# Fitting a nanobody to a YCII-related domain

A helix bearing exposed hydrophobic side chains, next to loops with exposed backbone, poses a double problem: a binder must cover the greasy surface while offering hydrogen bonds to the polar one. The site considered here, on a YCII-related domain-containing protein from Actinomycetota, was of this kind. All structures and binding effects below came from computation, not experiment.

Target sequence: MAKYVLLYQGGSVPQTPEEGKKVTDAWMAWFGAAGDAILDPGNAFGAESAEGADIPPSRVNGYTIVKADSSDQVEGLLKGHPHLSAGGRIEIHETVDM

Starting nanobody: QVQLVESGGGLVQAGDSLRLACAASGITLRYLSMGWFRQAPGKEREYIARITASTGTTYYADSVKGRYTISRDNAKNTAYLQMNSLKPEDTANYYCAATVGNIGTPGEEGYSYWGQGTQVTVSS

Here is the predicted structure of the unmutated complex.
Amino acid sequence: MAKYVLLYQGGSVPQTPEEGKKVTDAWMAWFGAAGDAILDPGNAFGAESAEGADIPPSRVNGYTIVKADSSDQVEGLLKGHPHLSAGGRIEIHETVDM
Amino acid sequence: QVQLVESGGGLVQAGDSLRLACAASGITLRYLSMGWFRQAPGKEREYIARITASTGTTYYADSVKGRYTISRDNAKNTAYLQMNSLKPEDTANYYCAATVGNIGTPGEEGYSYWGQGTQVTVSS
């Protein structure tokens, strides 16, 4: 099994408490379905800053860490993911040297 | 049927300690960020503490920093607020709340699951 870092970009923000609850419930359902694959449920990020070379900002707004046997298995896990339903994008990064 | 139920409130004297508990049912706290709020009579609700699901990182309002400690016991599906060196100004109805940290909505509006509250009264 390998560790995969999921980086979240974009996605809509809930505009009402009722929408917020629906999105929260969808995340909880996804975590439940992913089960033991969840290594770190993650969190949203605050402000982004950078040091070093002048390259474009990542625009990443949150993360989750999962384990899986392959990137294909991760893609299957992401079917119906609440961030995708919110119109967002998920970058999948396999770590090396687990 | 998500429920958060606070307990441990009561009447105490200044300088005393209390430990509040927030027991969850119908949902696992493992994936949830937990927060504590309080509302004194005639005042707006104050966000006083939180603990994240991801790293267990804690945050405290200045009014309680150094006196209150938030914690969680995921095996018991319960969050706690240890309140030390209580002052009459700490008199309030105390609420626990929970949300998924991935959504990123700050403050009270970002919390989707709420308890009913438990009263803490600190006499001088």

Numbering runs sequentially along each chain, with no antibody scheme, and residues belong to the nanobody unless marked as the target's. Each variant was made from, and compared with, the best design so far, called the template.

## CDR3 along the target helix

Y113T was predicted to impair binding severely. Y113 had rested against target K21 and T24 and hydrogen-bonded to target D25. Threonine was probably too short to do the same, although the variant could not be placed reliably enough to tell.

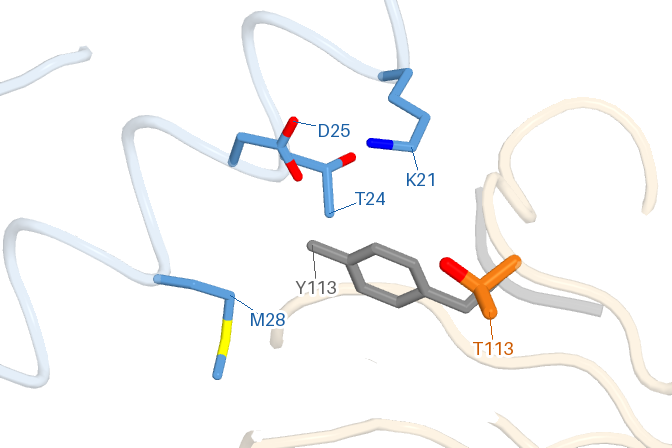
Y113T, overlaid on the template's pose near target K21, T24, D25 and M28, with the old side chain gray, the new one orange and target residues blue. Only one of the repeated predictions is pictured each time, with dashes for its possible hydrogen bonds; some don't hold up in repeat predictions, and the text doesn't count them.

V100L/S112Q also greatly impaired predicted binding. V100 had packed against target T24, W27 and M28, while S112 touched target K21 and hydrogen-bonded to target T24. Larger side chains may have crowded the helix, but no trustworthy pose emerged, and neither change was tested alone.

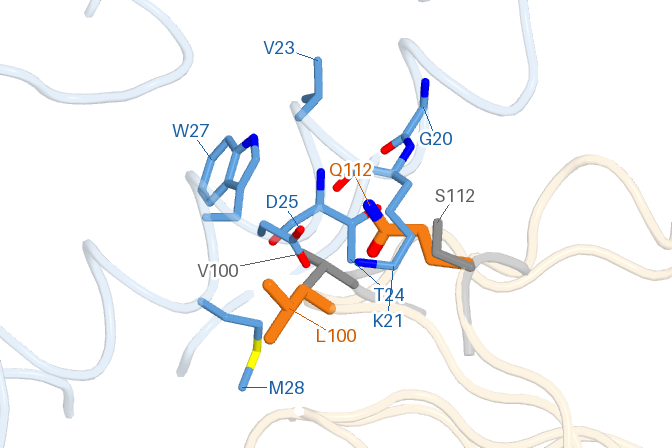
V100L/S112Q, overlaid on the template's pose beside target K21, T24, W27 and M28.

## Facing the target's loops

G104R was predicted to improve binding and entered the template. Glycine had only grazed target A44, whereas arginine hydrogen-bonded to the backbone of target G10 and G11 and lay against target V13, A44 and N61. Its long stem and hydrogen-donating tip plausibly suited a glycine-rich loop with accessible backbone.

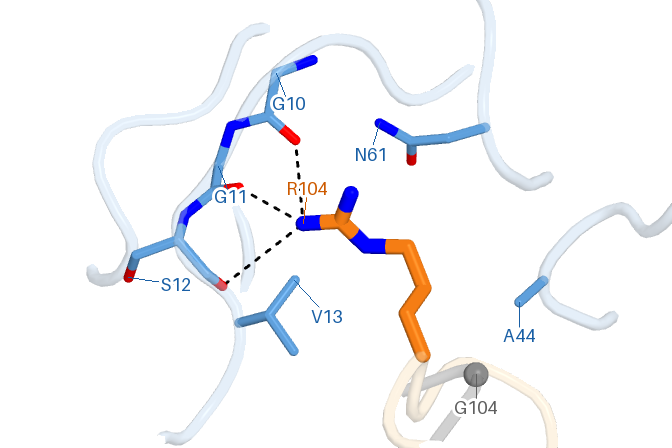
G104R with target G10, G11, V13, A44 and N61.

R30Y/N102L left predicted binding about the same and was not kept. R30 had hydrogen-bonded to the backbone of target I38; tyrosine bonded to that of target L39 instead and touched target P41. Leucine lost N102's bond to the backbone of target P41, but kept its packing with target W27 and N43 and added target Y8, G42 and G62. Gains and losses may have cancelled.

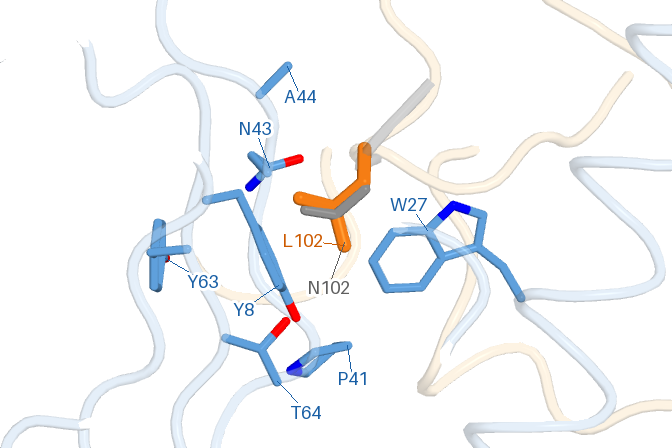
N102L among target Y8, W27, P41, N43 and Y63.

## Around the rim of the interface

With S33A/P106T, predicted binding improved, and both changes were carried forward. S33 had only brushed target N43, and neither P106 nor the new residues held a steady contact. Elsewhere, I103 regained packing with target W27 while other contacts lapsed, including S54's hydrogen bond to target N43. These shifts did not explain the gain, and neither change could be credited alone.

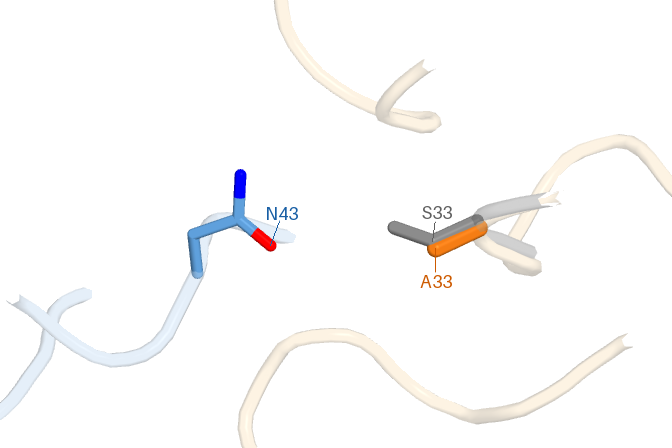
S33A near target N43.

E109S was predicted to improve binding further, so it joined the template. Neither glutamate nor serine steadily touched the target. However, N102 now reached target Y8, and T105 and S112 gained hydrogen bonds to the backbone of target P14 and K21, respectively, while I103 lost much of its packing. The effect was probably indirect, perhaps a resettling of CDR3.

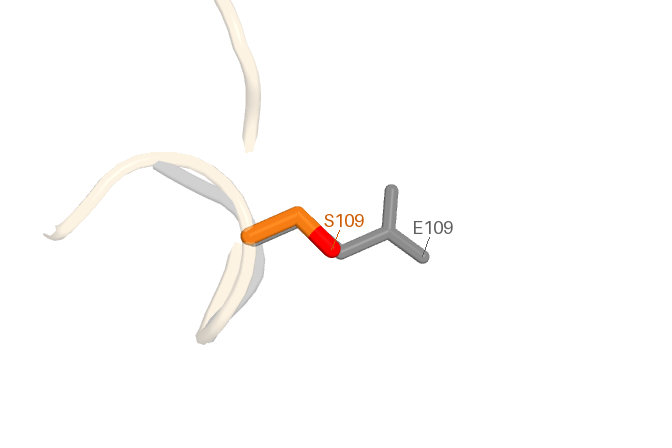
E109S, with no target residue close enough to draw.

T28K impaired binding in the prediction. Threonine had skimmed target M28, and lysine came only marginally near target D36, forming no salt bridge. The cost may have arisen elsewhere, as Y31 lost its contact with target M28, and T105 and S112 lost bonds to the backbone of target P14 and G20.

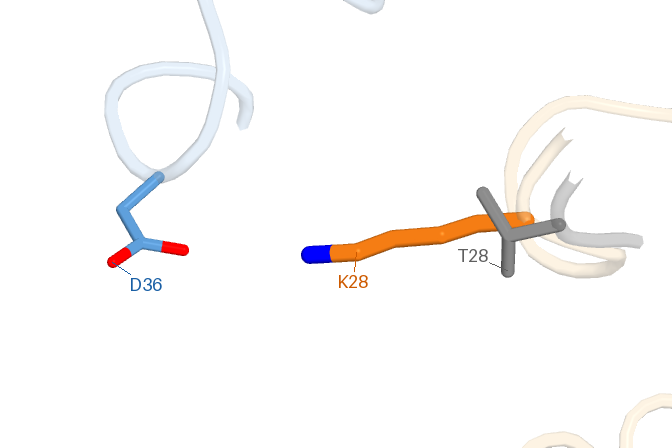
T28K near target D36.

R50L was predicted to impair binding sharply. Arginine had made only glancing contact with target N43, and leucine made no lasting contact. Yet N102 came away from target Y8 and N43, and T105 lost its bond to target P14, even as I103 recovered packing. R50 may have helped hold CDR3 in shape.

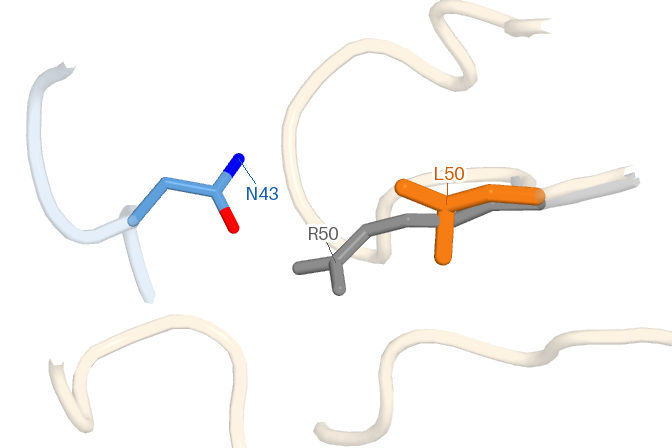
R50L near target N43.

## The centre of CDR3

I103M made no appreciable difference to predicted binding, and the template stood. Isoleucine had touched target V23; the longer, more flexible methionine also reached target P14 and G20. The broader contact evidently brought no net benefit.

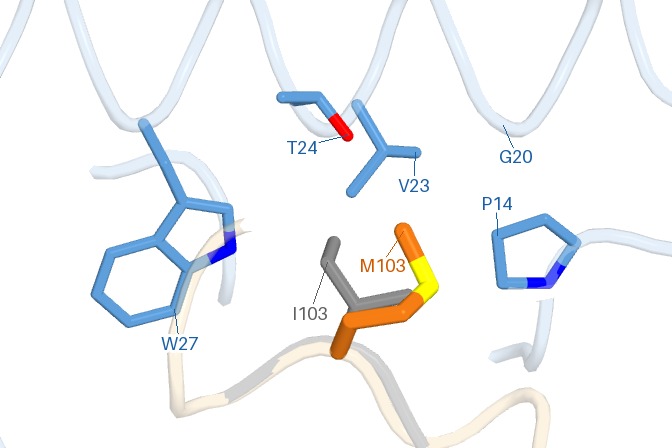
I103M with target P14, G20, V23, T24 and W27.

For G101R, the prediction was a large impairment of binding. Arginine kept glycine's main-chain hydrogen bond with target A44, and added a salt bridge to target D40, packing with target P41 and G42, and a bond to the latter's backbone. Its neighbour N102, however, exchanged target Y8 and N43 for target F31. Attractive new contacts may have been outweighed by a disturbed loop.

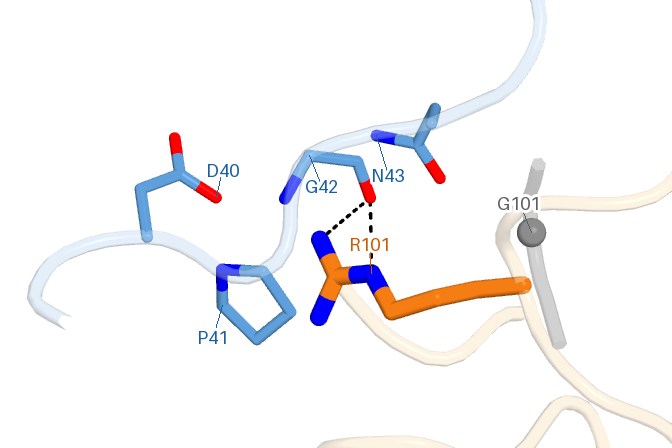
G101R beside target D40, P41, G42 and N43.

I27E/G101T was likewise predicted to impair binding heavily. Glutamate still touched target M28, placing a charge by a hydrophobic side chain. Threonine preserved the bond with target A44 and added one to target N43, but N102 again lost target Y8 and N43. That recurrence suggested that a side chain at 101 unsettled its neighbour, though I27E may have shared the blame.

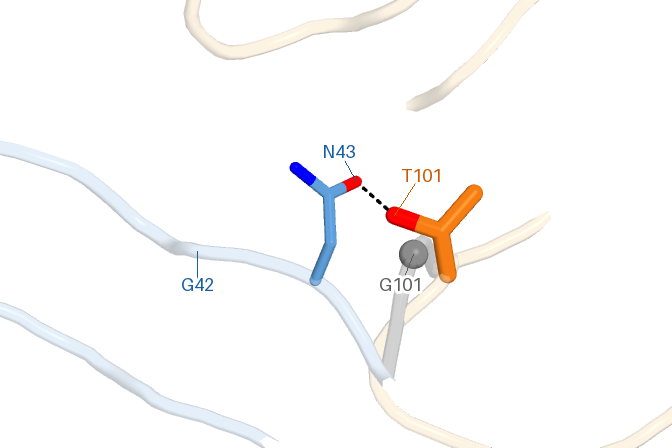
G101T beside target G42 and N43.

I103V/T105I impaired predicted binding. Position 103 moved its contact from target V23 to target T24, and I105 lay against target P14 without the hydroxyl that threonine could offer its backbone. S112 also traded its bonds to the backbone of target G20 and K21 for one to target T24. Lost backbone bonding was a plausible cause, but the changes were not separated.

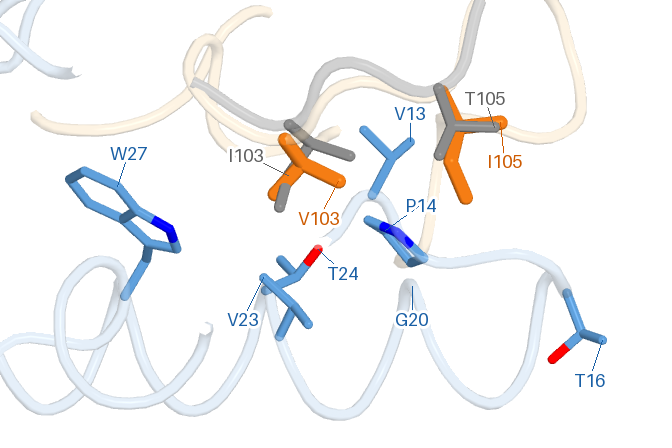
I103V/T105I with target P14, G20, V23 and T24.

## CDR1 and CDR2

R30L was predicted to impair binding. Arginine's hydrogen bond to the backbone of target I38 disappeared, and leucine found no stable contact in its place. A shorter, nonpolar side chain apparently had little to offer this loop.

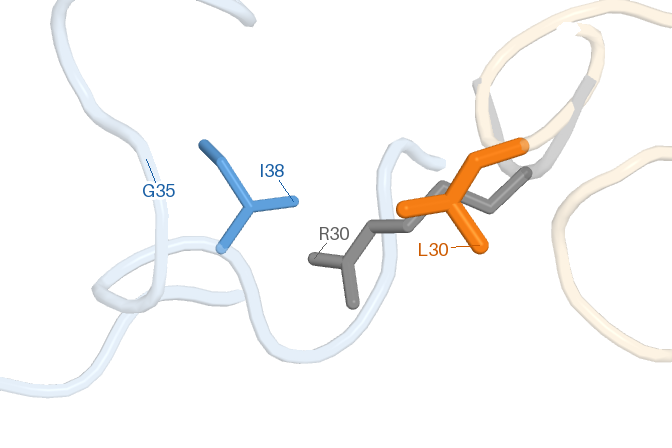
R30L near target G35 and I38.

Predicted binding was also impaired by Y31L. The tyrosine had spanned target M28, F31, I38 and P41, whereas leucine reached only target F31 and P41. Hydrophobicity alone seemed insufficient for a patch that a broad ring could cover.

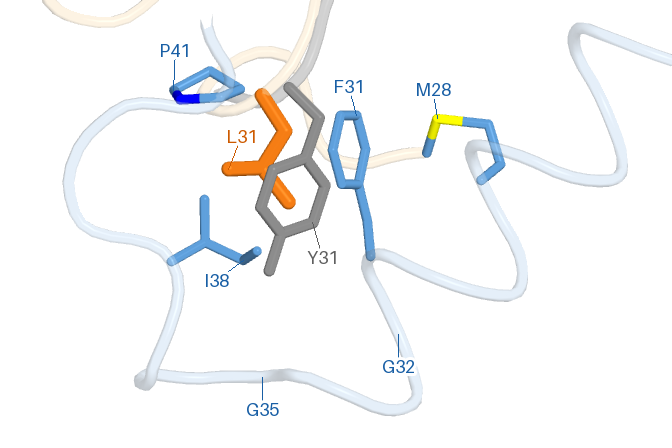
Y31L among target M28, F31, I38 and P41.

S54W impaired binding in the model. Serine had hydrogen-bonded to target D40 in this template, and tryptophan replaced that bond with packing against target L39 and D40. Covering a carboxylate without bonding to it may have been costly, and N102 and T105 lost contacts as well.

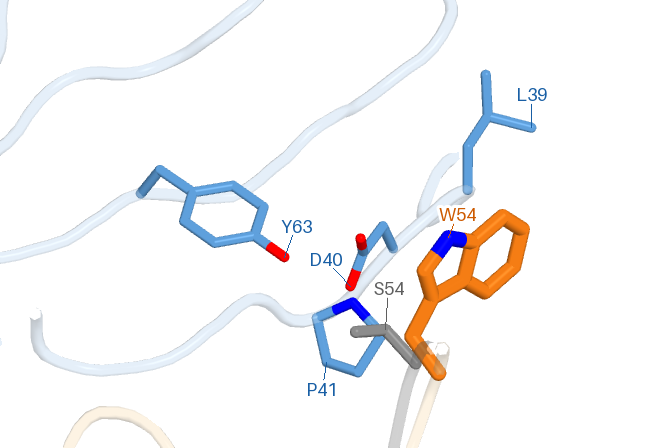
S54W with target L39, D40, P41 and Y63.

R30I, too, was predicted to impair binding. Isoleucine gave up the bond to target I38 and scarcely reached target P41, while T105 and S112 lost their bonds to target backbone. Together with R30L, this suggested that position 30 needed a long hydrogen-bonding side chain, a role tyrosine may have filled in R30Y/N102L.

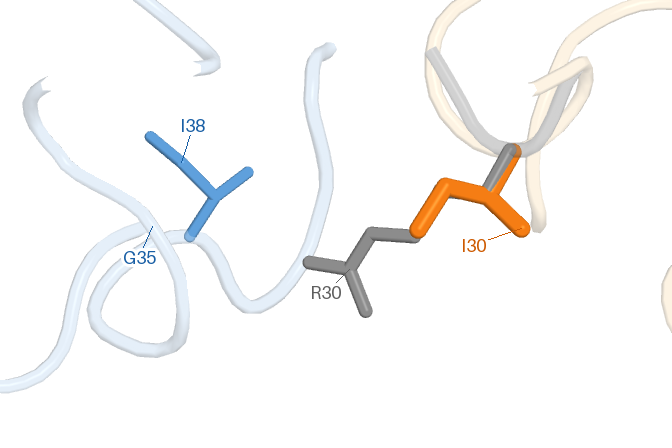
R30I near target G35 and I38.

## The interface as a whole

The best design carried S33A/G104R/P106T/E109S and was predicted to bind far better than the starting nanobody.

Final sequence: QVQLVESGGGLVQAGDSLRLACAASGITLRYLAMGWFRQAPGKEREYIARITASTGTTYYADSVKGRYTISRDNAKNTAYLQMNSLKPEDTANYYCAATVGNIRTTGESGYSYWGQGTQVTVSS

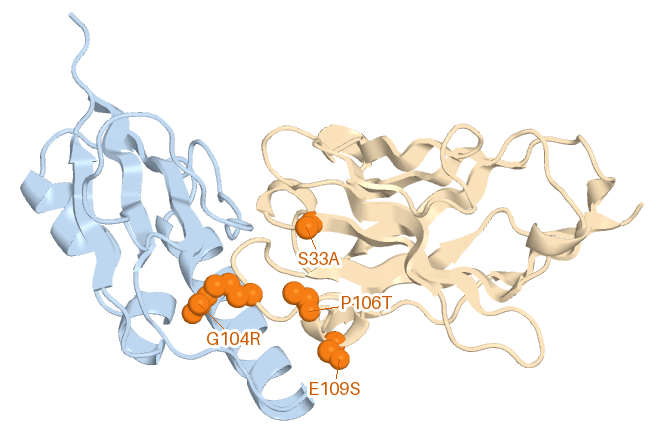
The final complex, with the target pale blue, the nanobody pale orange and side chains that differ from the start as orange spheres.

The predictions favored hydrophobic cover on the target helix and hydrogen bonds to nearby backbone. The cover came from aromatic rings at 31 and 113 and a compact valine at 100, with I27 and L32 also meeting target M28. The bonds came from long donors at 30 and 104 and small hydroxyl side chains at 105 and 112, while S54 paired with target D40. At the centre, the models preferred glycine at 101, beside a residue 102 seated against target Y8, W27 and N43. Position 103 accepted isoleucine or methionine.

Away from direct contact, the predictions favored S109, the A33/T106 pair, and keeping R50 and T28. They argued against shrinking the aromatic residues, enlarging 100 and 112 together, adding a side chain at 101, or replacing the hydrogen-bonding groups at 30 and 54 with hydrophobic bulk.